The target is the Type-F conjugative transfer system pilin assembly protein TrbC from Orientia tsutsugamushi, possibly a single domain of it.

Target sequence: MVIRVMMLMVLLFVNNANAFFLDKQKTFIFVSFSMSDEALKSYFAESQKAGAQLVMRGLINNSFTQTKNKTMELGISFDIDPSLFEQYKIDVVPVIVIDDKKED

Starting nanobody (VHH) binder, numbered sequentially along the chain: QVQLQESGGGLVQAGGSLRLSCAASGRTFGLDAMAWFRQTPGKEREFVAAIDWDVGIRLYADSVKGRLTISRGNAKNTVSLQMNVLKPDDTAVYYCAATDDWASQEYDYWGQGTQVTVSS

Predicted starting complex, target first:
């Protein structure tokens, strides 16, 4: 009885702790539309599990329409944030970054 | 006709955080995206971030440097801007904007703005 209650509280606490740590830790998964559709879907699924953010450098062919259409086709979502690529010096993808330090 | 109302602005010390909110009301059917802009006196209005309403793509300006996060709010037709590690250069009037056409990046609906002041 006591062990099961403690396990449930630990599981709930771990789940809350993961959400809490991800709020203070920023986890990014850097990807590109040059990757296969299957790879993008897989990284998106992992990002949802981990509470991480999927990040792209830019738009497909500088087109909001093409980018939105591809996103709808794949059933994924992401951030377009070139400044994050510059900040973490991302030259090739995919890369996973876990940033657990406060920035000044 | 769409009305936008910002809230959450104020005075904060450098290094602090604020969360801005914007609620859309009126004829909100067909809104395609919402965005945040900011303006300092004597400068042009600057794009900060946008979120596509259909698929949730988020677009950030280079100037935000990963410190600002746009997200959907808890209430219907609401967006928020989480602002962390604020610097005096972030002092501005922050405007909520909306568009029926994400692809154009032309925003036709604007709020009245909320002042954010970051003291050193």
């Amino acid at each position: 009885m006591v062990i099961r209650v403690m396990m449930l509280m630990v599981l709930l606490f771990v789940n809350n702790a993961n959400a809490f740590f991800l709020d203070k830790q920023k986890t990014f998964i850097f990807v590109s539309f040059s990757m296969s559709d299957e790879a993008l879907k897989s990284y998106f699924a992992e990002s949802q599990k981990a509470g991480a953010q999927l990040v792209m450098r830019g738009l497909i062919n500088n087109s909001f329409t093409q980018t939105k259409n591809k996103t709808m086709e794949l059933g994924i979502s992401f951030d377009i944030d070139p400044s994050l690529f510059e900040q973490y010096k991302i030259d090739v993808v995919p890369v996973i970054v876990i940033d657990d330090k406060k920035e000044d | 006709q769409v009305q936008l109302q910002e809230s959450g602005g104020g005075l904060v010390q450098a290094g602090g955080s604020l969360r801005l909110s914007c609620a859309a009301s009126g004829r909100t059917f067909g809104l395609d995206a919402m965005a945040w802009f900011r303006q300092t006196p004597g400068k042009e209005r600057e794009f900060v971030a946008a979120i596509d309403w259909d698929v949730g793509i988020r677009l950030y300006a280079d100037s935000v440097k990963g410190r600002l996060t746009i997200s959907r709010g808890n209430a219907k037709n609401t967006v928020s801007l989480q602002m962390n590690v604020l610097k005096p250069d972030d002092t501005a009037v922050y405007y909520c904007a909306a568009t029926d056409d994400w692809a154009s990046q032309e925003y036709d609906y604007w709020g009245q703005g909320t002042q954010v002041t970051v003291s050193s």

All structures and binding effects described here are computed, not measured.

Step 1 makes the mutation W53→L in the binder's CDR2, where the tryptophan has no stable contact with the target. The predicted outcome for binding is an improvement. Leucine makes no stable contact either, so direct interactions do not explain the gain. A smaller side chain may help the neighbouring loop residues settle against the target. L53 is carried forward in the parent sequence, the best design so far.

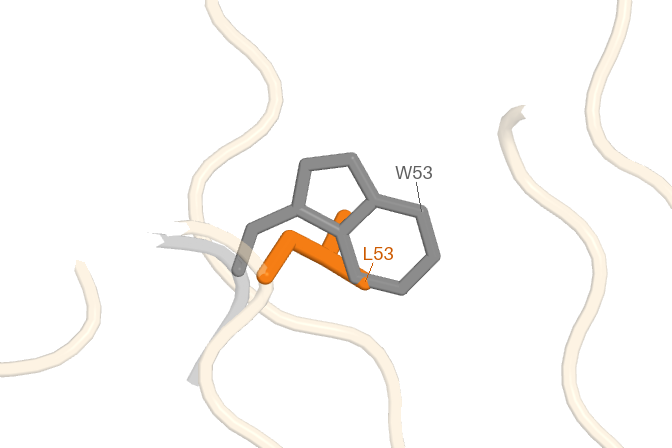
W53→L, with no target residue near enough to draw; close-ups show the old side chain in gray, the new in orange and target residues in blue. These views use one predicted model apiece and draw its polar contacts as dashes; the text follows the consensus of the predictions, so the two can differ.

Step 2 tests I57→M in CDR2, where isoleucine lies against target T67, K68 and T71 on a helix and F78 and I80 on a strand. Applied to this binder, the mutation is predicted to be strongly detrimental to binding. Methionine keeps T67, F78 and I80 but loses K68 and T71. In CDR3, W102 also separates from target K68, and A103 from target T65. In this version of the loop, the flexible, unbranched side chain seems to bridge helix and strand less well. I57 is retained.

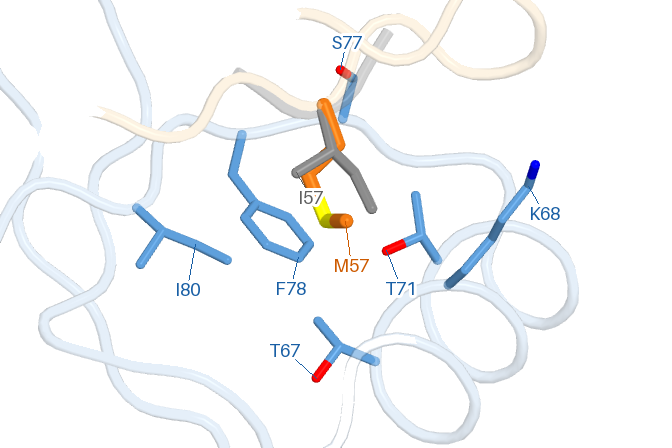
I57→M, shown with target T67, K68, T71, S77, F78 and I80.

In step 3 the binder is changed by A103→D, at a CDR3 alanine that rests against target T65. A large impairment of binding is expected to follow. Aspartate touches target S63 and F64 and hydrogen-bonds to T65 and to the backbone of F64 and T65. However, binder D54 and W102 no longer pack against target K68, and binder Q105 leaves target F64. The new polar bonds probably come at the price of displacing useful packing, and the mutation is dropped.

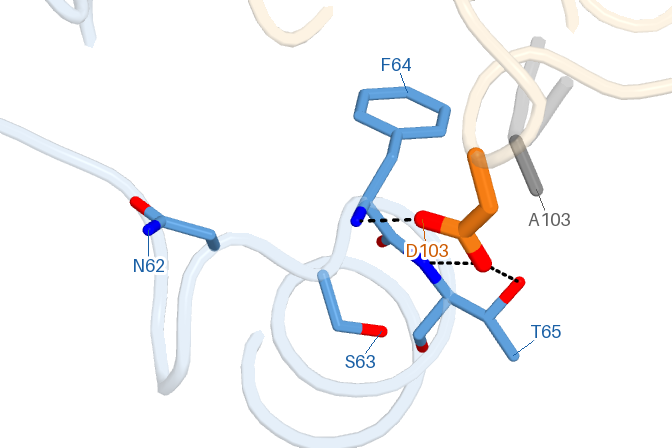
A103→D, shown with target N62, S63, F64 and T65.

Step 4 introduces D32→E in CDR1, where aspartate forms a salt bridge with target K68. This binder should bind less avidly than the parent sequence. Glutamate finds no lasting partner, and binder A103 loses target T65. Because the charge is unchanged, the likely problem is geometry, with the longer side chain placing its carboxylate poorly for the lysine. D32 stays.

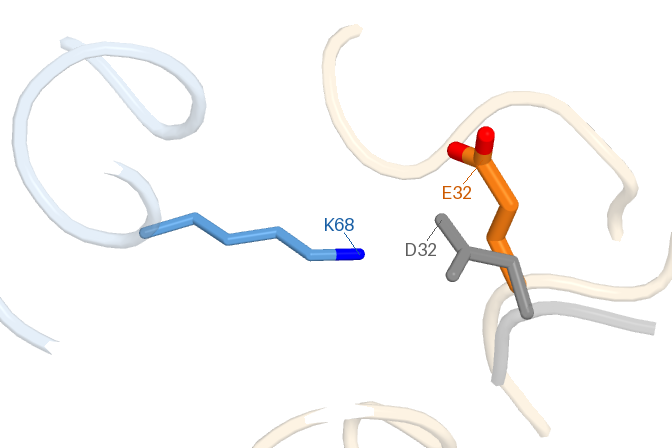
D32→E, shown with target K68.

Step 5 makes the mutation G56→P in CDR2, at a glycine whose backbone hydrogen-bonds to target S77. The computed outcome for binding is a steep decline. Proline rests against S77 and forms a main-chain hydrogen bond with target F78, while the backbone of binder G66 gains a bond to target S83. The CDR3 contacts of W102 with target K68 and of A103 with target T65 disappear. Proline's restricted backbone may shift the binder toward the strand at the expense of the helix. The parent keeps G56.

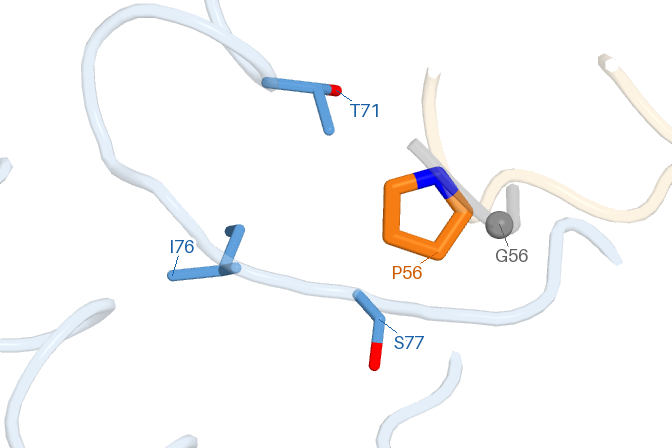
G56→P, shown with target T71, I76 and S77.

Step 6 combines G56→P and A103→D, replacing the glycine bonded to target S77 and the alanine touching target T65. Together they are predicted to be highly detrimental to binding. Each new residue makes the same contacts as it does alone, while binder W102 again loses target K68 and binder Q105 loses target F64. Neither mutation rescues the other, and the added hydrogen bonds apparently cannot replace the CDR3 packing. Both are discarded.

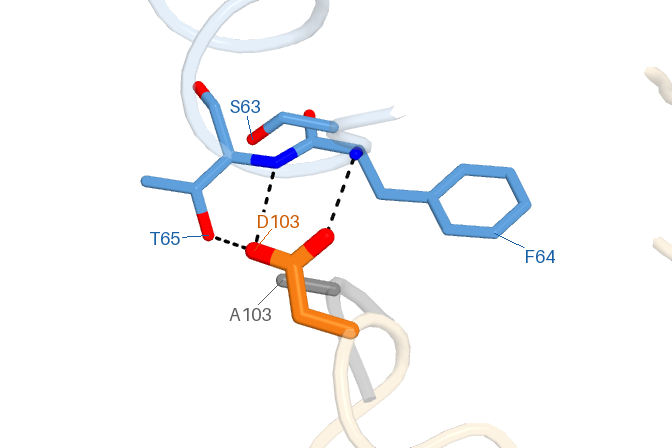
A103→D with target S63, F64 and T65, the old binder superposed on the new pose.

In step 7 the binder is changed by D52→S and R58→K, both in CDR2. D52 lies against target K68 and forms a salt bridge with it. R58 pairs its backbone with target F78 and I80, and its side chain both touches and salt-bridges target D79. What follows in the model is severe impairment of binding. Serine has no stable contact, and lysine keeps the backbone pairing and the packing against D79 but not the salt bridge. Binder A103 also loses target T65. The lost charge pairs are a plausible cause, although the effects of the two mutations cannot be separated. Neither is kept.

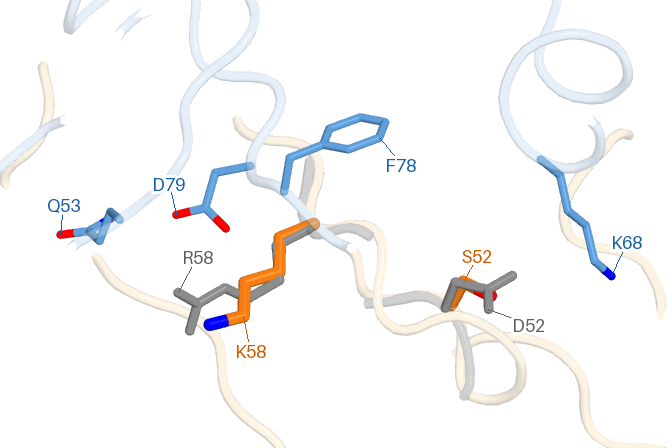
R58→K and D52→S, shown with target Q53, K68, F78 and D79.

Step 8 pairs L59→F in CDR2 with A103→K in CDR3. The binder's leucine sits against target F64 and I80, and its alanine against target T65. This variant should bind much less avidly than the parent sequence. No reliable placement on the target emerges, so new contacts cannot be described. The ring may fit poorly, or the long cationic lysine may be unwelcome near target K68, but neither explanation is tested alone here. The parent is unchanged.

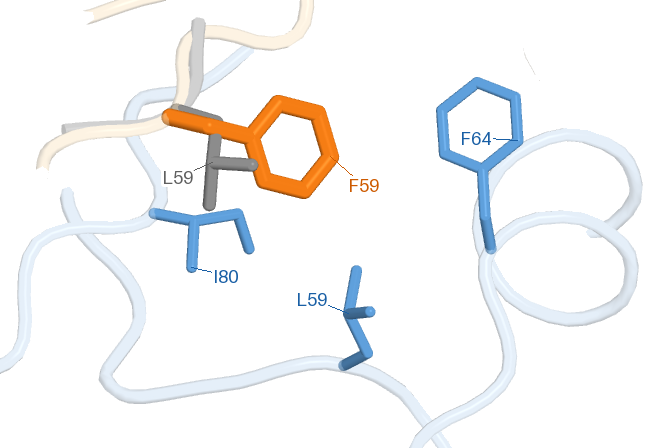
Binder L59→F, shown with target L59, F64 and I80.

Step 9 makes two mutations, L59→W and W102→M. Binder L59 contacts target F64 and I80, while W102 in CDR3 contacts target F64 and K68. The predicted outcome for binding is a large decline. The new tryptophan touches I80 and the target's own L59 but not F64. Methionine keeps F64 and loses K68, and binder A103 comes away from target T65. Redistributing bulk around F64 probably loosens this hydrophobic cluster, with either mutation potentially responsible. Both are rejected.

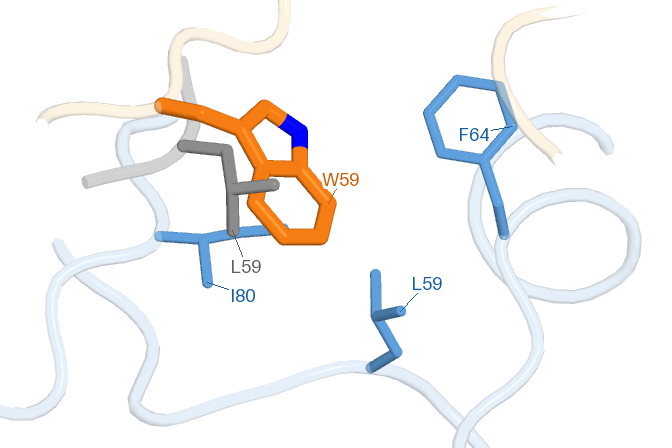
Binder L59→W, shown with target L59, F64 and I80.

Step 10 tests I57→V, shortening the side chain that spans target T67, K68, T71, F78 and I80. The mutation is predicted to be very detrimental to binding. The model yields no trustworthy bound arrangement. Valine retains the branching of isoleucine but is one carbon smaller, which suggests that this site needs enough reach to fill the space between helix and strand. I57 remains.

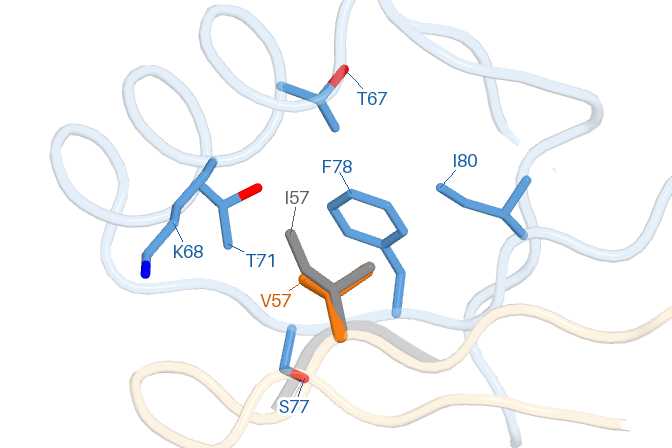
I57→V, shown with target T67, K68, T71, S77, F78 and I80.

In step 11 the binder is changed by I57→P, at the same isoleucine lying between the target's T67–T71 helical stretch and F78 and I80. Binding is expected to be greatly impaired. Again the complex cannot be modelled with confidence. Proline has little reach and also constrains the backbone immediately before binder R58, which could disturb pairing with the target strand. It is not adopted.

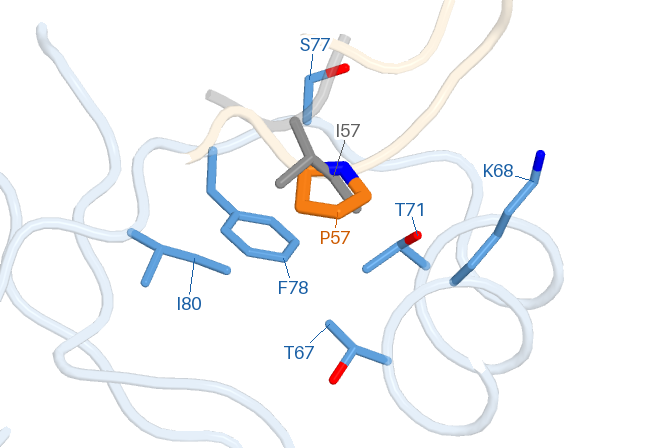
I57→P, shown with target T67, K68, T71, S77, F78 and I80.

Step 12 introduces L59→Y, replacing the binder leucine that contacts target F64 and I80. This binder should bind more avidly than the parent sequence. Tyrosine touches the same residues, so the gain involves no new partner. Its ring may cover them more fully, with the hydroxyl suiting a partly exposed edge of the site, although no hydrogen bond to the target is seen. Y59 joins L53 in the parent sequence.

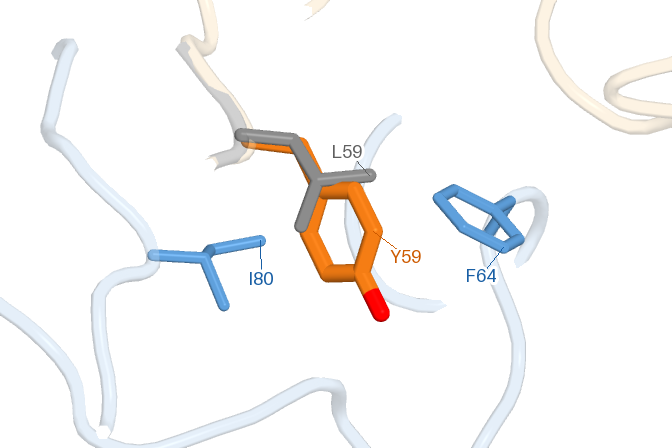
Binder L59→Y, shown with target F64 and I80.

Step 13 makes the mutations D32→S and Y59→R, replacing the aspartate salt-bridged to target K68 and the tyrosine lying against target F64 and I80. The modelled outcome for binding is a decline. Serine only grazes K68, whereas arginine still contacts F64 and I80, presumably through its aliphatic portion. Binder I57 loses target T67 and K68. Removing the salt bridge and placing a charge on a hydrophobic patch could each contribute. The parent keeps D32 and Y59.

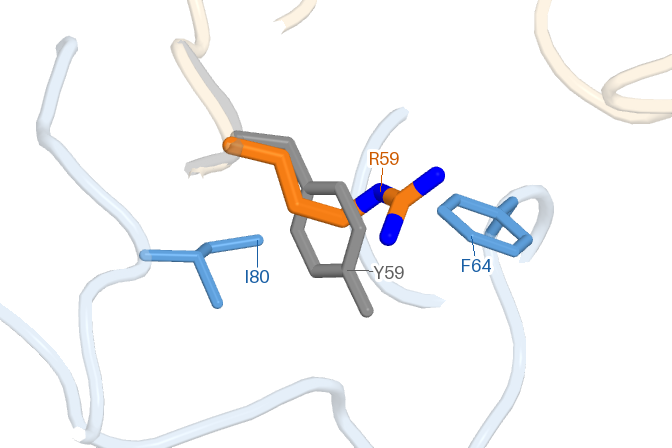
Y59→R, shown with target F64 and I80.

Step 14 tests Y107→L at a CDR3 tyrosine with no persistent target contact. Applied to this binder, it is predicted to be detrimental to binding. Leucine does not engage the target either, yet binder I57 loses its contacts with target T67, K68 and I80. The effect appears indirect, perhaps because the tyrosine supports the loop arrangement that presents the binding surface. Y107 is retained.

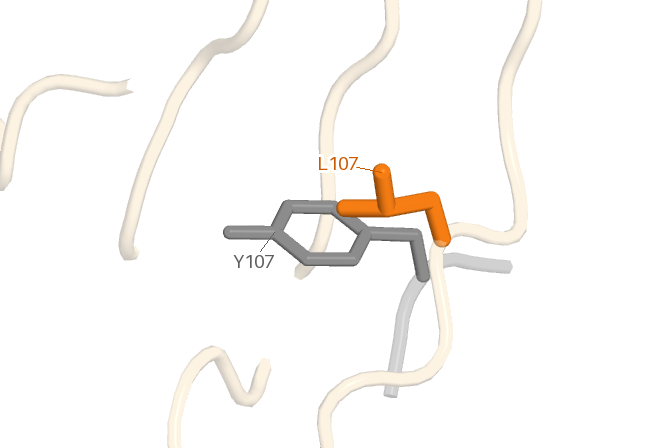
Y107→L, with no target residue near enough to draw.

In step 15 the binder is changed by Y59→F, removing the hydroxyl from the ring that contacts target F64 and I80. A large impairment of binding is computed to follow. Phenylalanine keeps both partners and adds target L59, but the backbone hydrogen bonds from binder V55 and G56 to target S77 are lost, as is the contact of binder I57 with target K68. Without its polar tip, the ring may settle differently and pull CDR2 out of position. Aromatic character alone therefore seems insufficient, and Y59 stays.

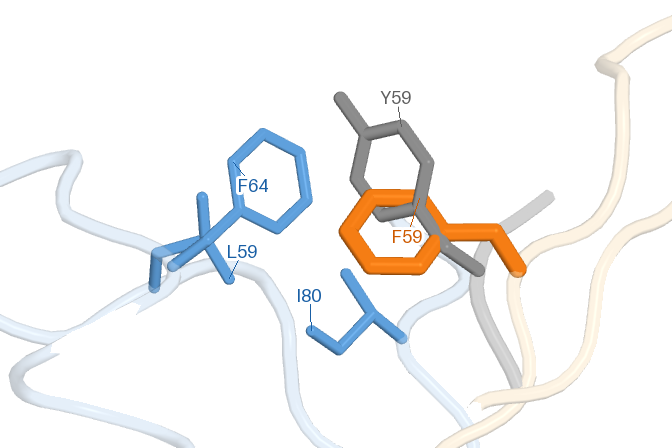
Binder Y59→F, shown with target L59, F64 and I80.

Step 16 combines D52→P and I57→M in CDR2. D52 touches and salt-bridges target K68, and I57 lies against target T67, K68, T71, F78 and I80. This binder should bind far more avidly than the parent sequence. Proline has no stable target contact, and methionine keeps all of isoleucine's partners except T71. Binder V55 and G56 give up their bonds to target S77, and binder D54 no longer packs against K68, although their salt bridge persists. In exchange, G56 pairs with the backbone of target F78, and W102 hydrogen-bonds to the backbone of target F64.

Proline may shape the loop so that methionine fits and the strand pairing extends. I57→M alone fares much worse in step 2, but that binder also lacks Y59, and D52→P is never tested alone, so the gain cannot be assigned to either mutation. Both are carried forward.

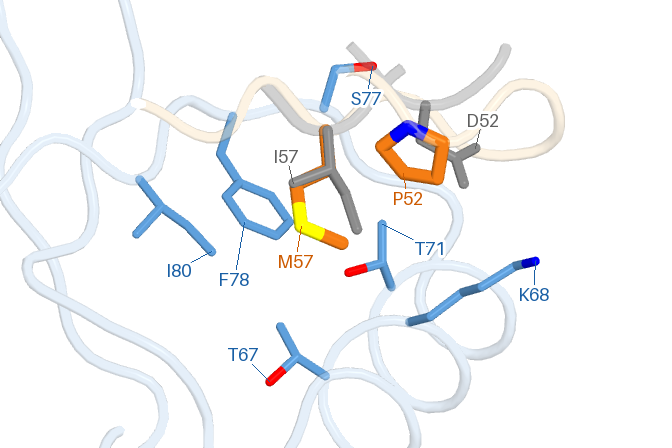
I57→M and D52→P, shown with target T67, K68, T71, S77, F78 and I80.

The best design overall carries D52→P, W53→L, I57→M and L59→Y. It is predicted to bind far better than the starting nanobody, and its interface is modelled with confidence.

Final sequence: QVQLQESGGGLVQAGGSLRLSCAASGRTFGLDAMAWFRQTPGKEREFVAAIPLDVGMRYYADSVKGRLTISRGNAKNTVSLQMNVLKPDDTAVYYCAATDDWASQEYDYWGQGTQVTVSS

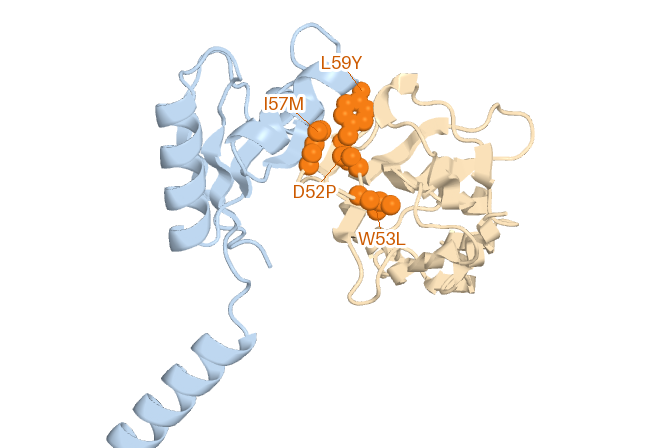
The whole final complex, with the target in pale blue, the binder in pale orange and side chains that differ from the start as orange spheres.

The predictions favor a binder that pairs with the target's F78–I80 strand while holding the adjacent helix. The backbones of binder G56, R58 and Y60 supply the pairing, with arginine at 58 salt-bridging target D79. The framework extends the interface, with Y60 against target D79 and D81, the V64 backbone bonded to target S83, and K65 paired with target E86. On the helix, target K68 is met by the short acidic side chains of binder D32 and D54 and by nonpolar contacts from V55, M57 and W102. Target F64 is covered by binder Y59, W102 and Q105.

Binder position 57 favors a hydrophobic side chain with sufficient reach, either isoleucine or, alongside P52 and Y59, methionine. Position 59 favors tyrosine over leucine or phenylalanine. Away from direct contact, leucine is preferred to tryptophan at 53 and tyrosine to leucine at 107. The predictions argue against glutamate at 32, proline at 56, valine or proline at 57, and aspartate at 103, and more generally against new contacts that displace the existing packing around target F64 and K68.